Substitutions in a minibinder against protease production enhancer protein

The target is protease production enhancer protein from Betaproteobacteria.

Target sequence: MTTSVLIVEDTPEFMRRFSEAVLADPGLALAGVVGTGRAAIAMLDAQPPDVMLVDLGLPDIDGVEVIRHAARHHPQCDVLVVTMFGDDQHVVASIEAGATGYLLKDAGAGRIAASIHELRAGGSPISPSIARRVLARFRISAAPTPPKQPAPREAPPSPLTERETEILRLAAKGLSFETIGELTEISPHTVVAHVKKIYRKLAVHSRGEAVYEASQMGLL

Starting binder: PPSFADLSLRVLSVLLRALARRLATGEYREVFGGDDDGEEADERARAKAQAYTDEILRVYRRARQ

Here is the predicted structure of the unmutated complex.
Amino acid sequence: MTTSVLIVEDTPEFMRRFSEAVLADPGLALAGVVGTGRAAIAMLDAQPPDVMLVDLGLPDIDGVEVIRHAARHHPQCDVLVVTMFGDDQHVVASIEAGATGYLLKDAGAGRIAASIHELRAGGSPISPSIARRVLARFRISAAPTPPKQPAPREAPPSPLTERETEILRLAAKGLSFETIGELTEISPHTVVAHVKKIYRKLAVHSRGEAVYEASQMGLL
Amino acid sequence: PPSFADLSLRVLSVLLRALARRLATGEYREVFGGDDDGEEADERARAKAQAYTDEILRVYRRARQ
């Protein structure tokens, strides 16, 4: 079973690159290549593809209008936008209109094909720089969102093993890792490995932070 | 600064799906990673991706009521 792909692009070099990407993937079939938005709408209405790969910079009509037409009249058609630049207003407008994926035109042939498959699987491929710019525009509410770190609940089980707790208690007394190793009968290198685990488990970056967090949890 | 509550359910759903795949595959570093490489830098990038996911999901669920 193959996924049919319509390419909507008016630049001959990108027409060629996108066509080659589709033809190189055995799970994809090229339904057509058109250079205008009106031709794209005519093709959508006559033989709706599974995926439409569309550039917004079309010569005749706004590419967002082509997206809107596909979403309204051909909802089984997934729309993957390709663009030279990730303008965050165009990205949101395209998604509002019905686009489900958004890539930069500099994506390689393998990335284009993989993105089409991701769309068909229910995903939403978005180039990293576009995703970063869109997400950074919106604030994360601090007040109603609990920290992604586990909120303190009723006395949860310690995330530290008995060994890790012992090492942390010695470190809290200000003892060197060499002294801790002597007292616990392990090498200083092994002490360092345990300390790294302790810091990861407590989500801290220093001895002082680790001691503070452990005391808040009642481990010291 | 605009809020995710200003976005439609369609836009929120697309963003959630994009973030969910990246969290599952480790590709959140392409979006949120800095120059620093290592466990701590990875944890910070993953935490940022999770924070956006949590906020968008919270807004999405509220809008669906």
């Amino acid at each position: 079973m193959t996924t049919s792909v319509l390419i909507v692009e008016d630049t001959p070099e990108f027409m060629r690159r996108f066509s080659e990407a589709v033809l190189a993937d055995p799970g994809l079939a090229l339904a057509g290549v058109v250079g205008t938005g009106r031709a794209a709408i005519a093709m959508l209405d006559a033989q709706p593809p599974d995926v439409m790969l569309v550039d917004l910079g079309l010569p005749d009509i706004d590419g967002v209008e082509v997206i809107r037409h596909a979403a309204r009249h051909h909802p089984q058609c997934d729309v993957l936008v390709v663009t030279m630049f990730g303008d965050d207003q165009h990205v949101v407008a395209s998604i509002e209109a019905g686009a489900t994926g958004y890539l930069l035109k500099d994506a390689g042939a393998g990335r284009i094909a993989a993105s089409i498959h991701e769309l068909r699987a229910g995903g939403s491929p978005i180039s990293p720089s576009i995703a970063r710019r869109v997400l950074a525009r919106f604030r994360i509410s601090a007040a109603p969102t609990p920290p992604k770190q586990p909120a303190p609940r009723e006395a949860p089980p310690s995330p530290l093993t008995e060994r890790e707790t012992e090492i942390l208690r010695l470190a809290a007394k200000g003892l060197s890792f060499e002294t801790i190793g002597e007292l616990t009968e392990i090498s200083p290198h092994t002490v360092v490995a345990h300390v790294k685990k302790i810091y990861r488990k407590l989500a801290v970056h220093s001895r002082g932070e680790a001691v503070y967090e452990a005391s808040q949890m009642g481990l010291l | 600064p605009p809020s995710f509550a200003d976005l439609s359910l369609r836009v929120l759903s697309v963003l959630l799906r994009a973030l969910a795949r990246r969290l599952a595959t480790g590709e959140y570093r392409e979006v949120f990673g800095g120059d620093d490489d290592g466990e701590e830098a990875d944890e910070r990038a993953r935490a940022k991706a999770q924070a956006y996911t949590d906020e968008i999901l919270r807004v999405y669920r509220r809008a669906r009521q």

Every structure and outcome here reflects a computed view of the interface, not a laboratory measurement.

The first mutant carries V14A, L19N and E39W, and predicted affinity falls relative to the template, the best design so far. Binder position 14 trades target I95 for T100, while polar N19 nearly loses the leucine's contact with target L135. Position 39 has no lasting contact either way. The pose shifts, and reduced hydrophobic packing is a plausible cause.

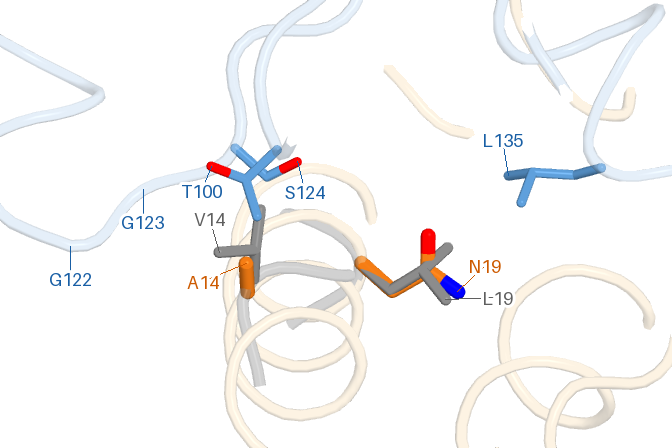
V14A and L19N near target T100, S124 and L135, with old side chains gray, new ones orange and target residues blue. Only one of the repeated predictions is pictured each time, with dashes for its possible hydrogen bonds; the text goes by what most predictions agree on, which may be fewer bonds.

With A18S and V59A, predicted affinity rises, and both enter the template. In binder helix 1, A18 only grazes the target loop at S124 and I126. In a shifted pose, serine packs against both and hydrogen bonds to the S124 backbone. Binder position 59 lies off the interface, so the serine is the likelier contributor, though it is not tested alone.

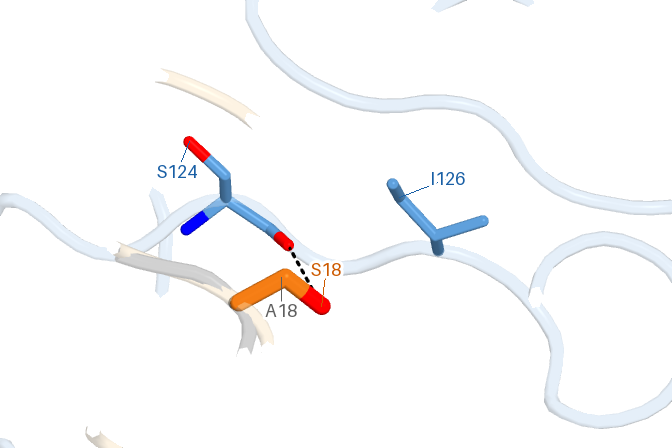
A18S beside target S124 and I126.

V14Y with V31Q makes predicted affinity fall sharply. The tyrosine keeps target I95 and reaches T100, S124 and the P125 backbone, but the binder moves and its S18 loses the hydrogen bond. In helix 2, Q31 retains target R132 while giving up P128 and A131. Crowding at 14 and lost nonpolar packing at 31 could each contribute.

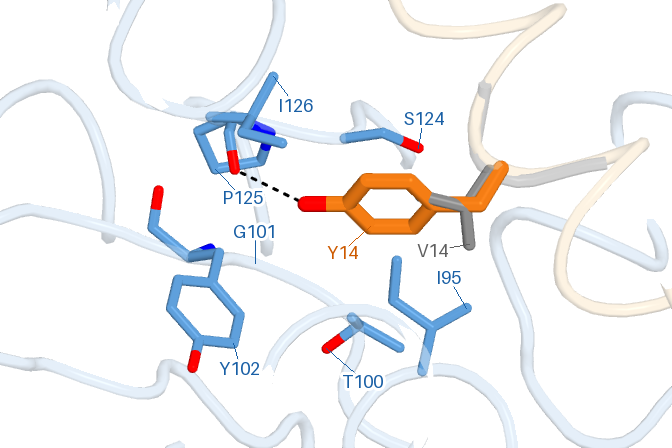
V14Y among target I95, T100, S124 and P125.

Predicted affinity falls for P1H and P2V. These N-terminal residues still touch target F138 and R139 and add hydrogen bonds to the A136 and R137 backbone, so the contacts do not explain the loss. The pose shifts, perhaps because the prolines were stiffening the tail.

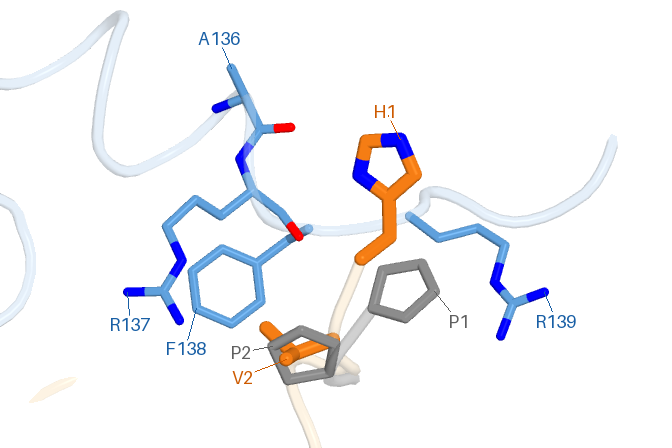
P1H and P2V along target A136 to R139.

Next come L9P and L57E, and predicted affinity rises, so both are kept. Position 9, at the start of helix 1, makes no consistent contact, and E57 only brushes target Y212 and Q216 where leucine packed against Y212. Binder R10, however, gains target H205 and a hydrogen bond to the A97 backbone. Proline often suits a helix's first turn and may help position its neighbor.

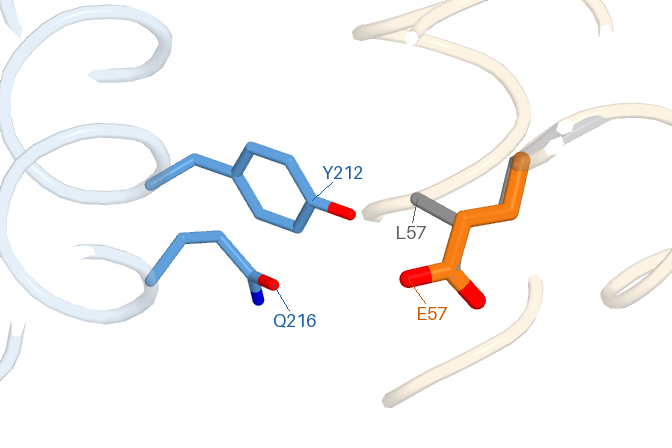
L57E near target Y212 and Q216.

Combining L7W, L16E and E30V brings a steep fall in predicted affinity. In the template, L7 rests on target F138, L16 on target Y212, and E30 forms a salt bridge with target R111. The mutant cannot be placed reliably, leaving extra bulk, a charge against an aromatic ring and the lost ion pair all as suspects.

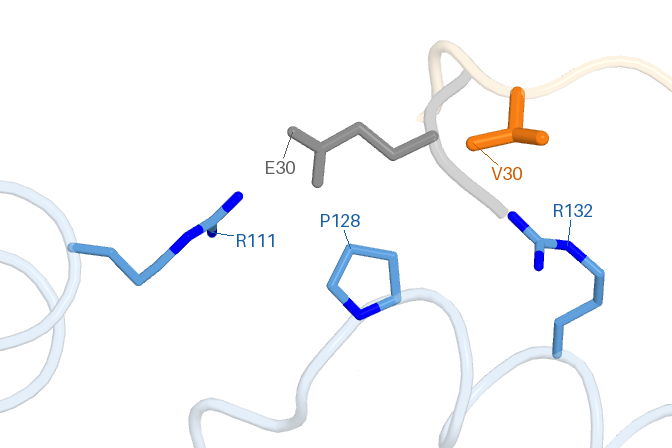
E30V overlaid on the template's pose, near target R111, P128 and R132.

For F4M with Y52M, predicted affinity falls a long way. M4 keeps target F138 but loses L135. In helix 3, M52 still meets target L135 and I140 but lacks the tyrosine's hydrogen bond to the L135 backbone. This hydrophobic patch may prefer rigid rings to flexible chains.

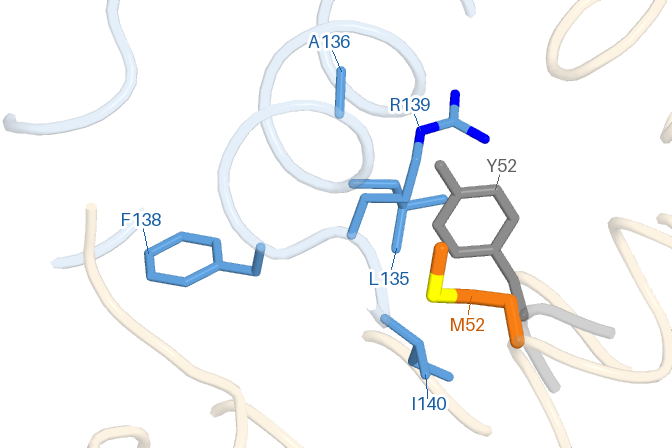
Y52M beside target L135, R139 and I140.

The F4L, E30Y and Y52R mutant shows a large fall in predicted affinity. No dependable pose emerges, so its contacts are unknown. It removes the same aromatics from around target L135, along with the acid that pairs with target R111, and arginine probably suits that greasy patch poorly.

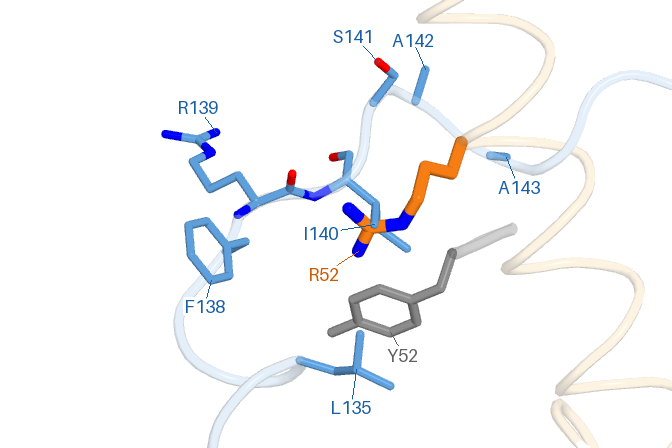
Y52R overlaid on the template's pose, near target L135 and I140.

When P1Q, R21S and E55A are combined, predicted affinity falls. Q1 hardly reaches the proline's partner, target R139, and S21 replaces a salt bridge to target E118 with a hydrogen bond. Alanine at 55 loses the glutamate's hydrogen bonds to target S141 and most of its contact with I140, possibly loosening helix 3.

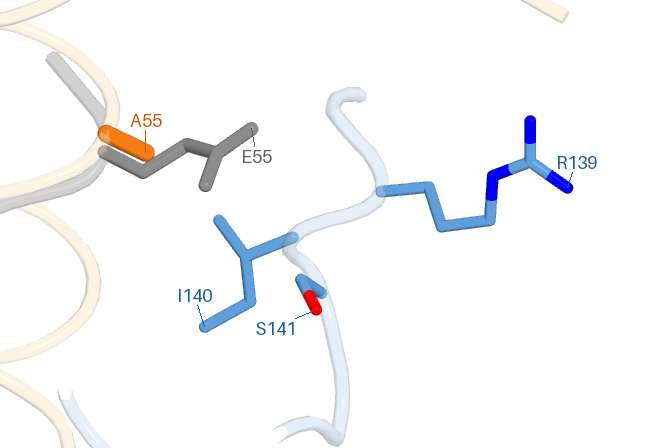
E55A near target I140 and S141.

Predicted affinity falls with E57L and Y60F. Binder Y60 lies against target Y212 and hydrogen bonds to E213, which phenylalanine cannot do. The pose changes, taking L57 from the edge of target Y212 to L175, and F60 to target T179. The hydroxyl may anchor this region, but the reversion at 57 could matter too.

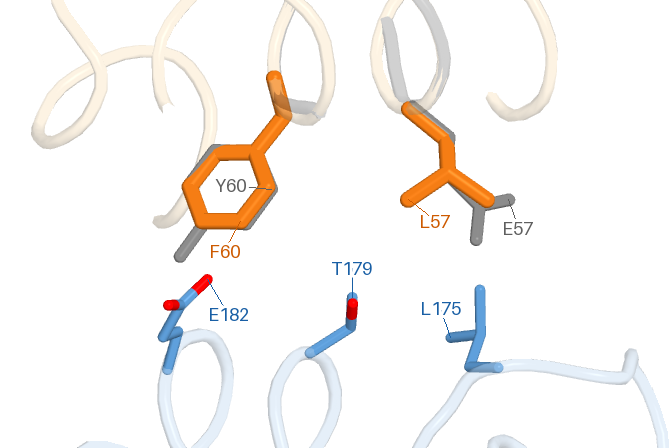
E57L and Y60F near target L175 and T179.

S13M, E30D and Y60K together also make predicted affinity fall. The shorter D30 still touches target P128 but loses the R111 salt bridge. K60 gives up target Y212 and E213, and M13 loses serine's faint contact with target E209 and Y212. Both acid length at 30 and the ring at 60 may count.

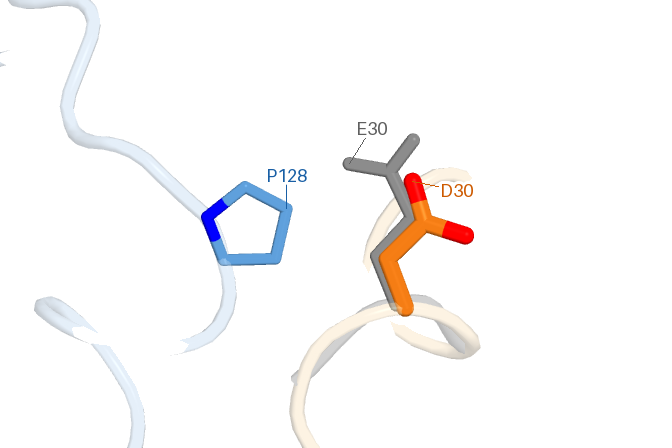
E30D beside target P128.

With R21S, R22I and A24K, predicted affinity holds about level, and the template stays. S21 again trades the salt bridge to target E118 for a hydrogen bond, I22 loses arginine's bond to the target I126 backbone, and position 24 remains off the interface. A new salt bridge from binder E27 to target R111 may compensate.

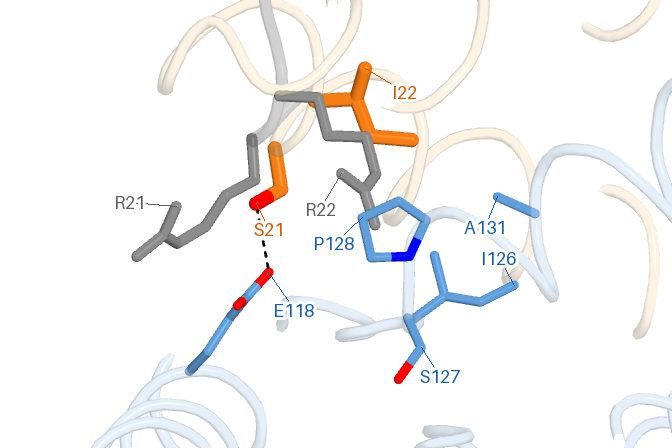
R21S and R22I near target E118, I126 and A131.

For R17L, R22Y and E43A, predicted affinity rises, and all three join the template. L17 gives up arginine's hydrogen bond to target S124 and sits against G208 and V211. Y22 preserves the bond to the target I126 backbone while adding contact with A131. Position 43 has no target partner. Better nonpolar packing along helix 1 is a reasonable explanation, though the effects cannot be separated.

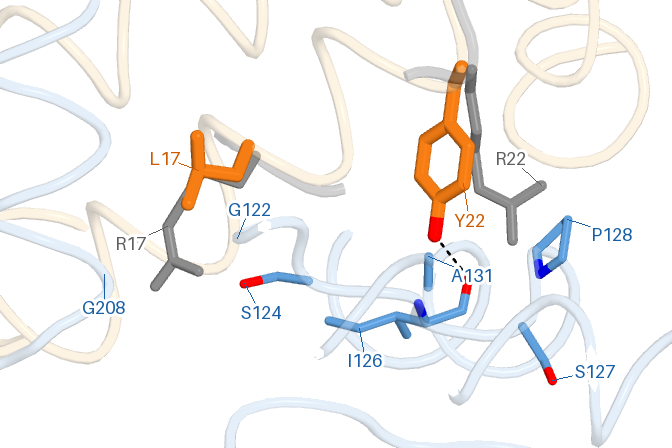
R17L and R22Y among target S124, I126, A131 and G208.

Pairing V31Q with E55H, predicted affinity falls heavily. Glutamine hydrogen bonds to the target backbone at P128 and R132 but loses valine's packing against A131 and R132. H55 keeps target I140 and lets go of S141. Both mutants containing V31Q fare very poorly, suggesting that polar bonds cannot replace the valine's fit, although neither isolates it.

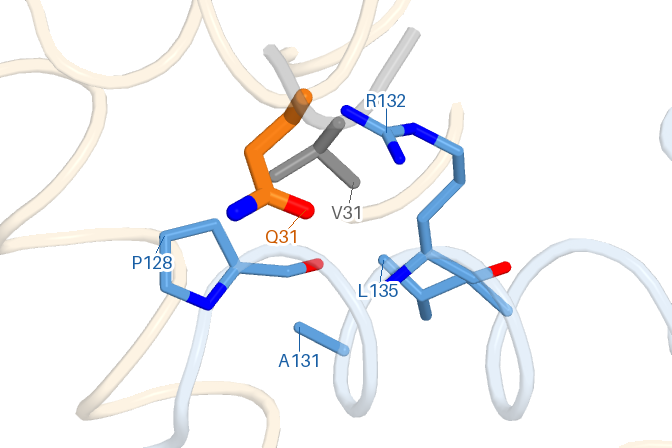
V31Q among target P128, A131 and R132.

V11A and Y52Q lead to a fall in predicted affinity. Binder V11 spans target V92, I95 and E96, whereas alanine reaches only I95. Q52 loses target I140 and scarcely meets L135. Both substitutions remove hydrophobic surface, which probably accounts for the result.

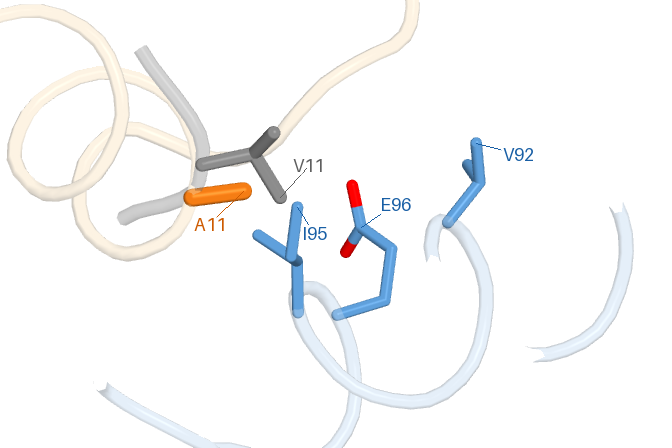
V11A beside target V92, I95 and E96.

The best design carries L9P, R17L, A18S, R22Y, E43A, L57E and V59A, with predicted affinity far above that of the starting binder.

Final sequence: PPSFADLSPRVLSVLLLSLARYLATGEYREVFGGDDDGEEADARARAKAQAYTDEIERAYRRARQ

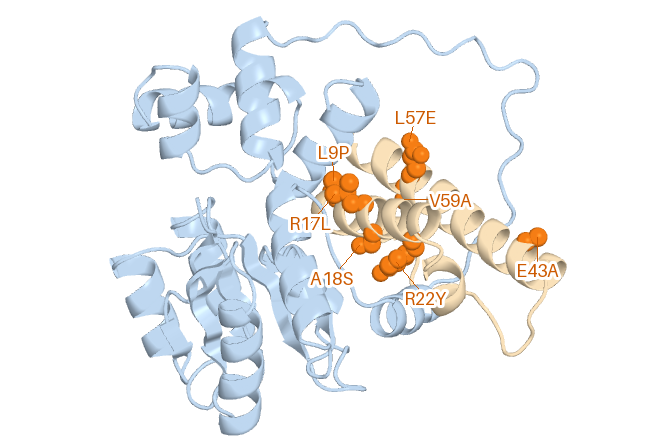
The final complex, with the target pale blue, the binder pale orange and substituted side chains as orange spheres.

The predictions favor hydrophobic coverage of the target's helices: aromatic binder residues F4 and Y52 around target L135, V11 and V14 against target I95, compact V31 against target P128 and A131, and L16 and L17 near target V211 and Y212. They also favor well-placed polar groups, with binder S18 and Y22 bonding to the target backbone at S124 and I126, binder E55 reaching target S141, binder Y60 bonding to target E213, and a helix 2 glutamate near target R111.

Since the substitutions come in groups, these individual preferences are inferences. The predictions argue against replacing the binder's N-terminal prolines or interface aromatics, greatly resizing position 14, and putting polar side chains at 16, 19 or 31. Extra hydrogen bonds do not appear to make up for disturbed packing.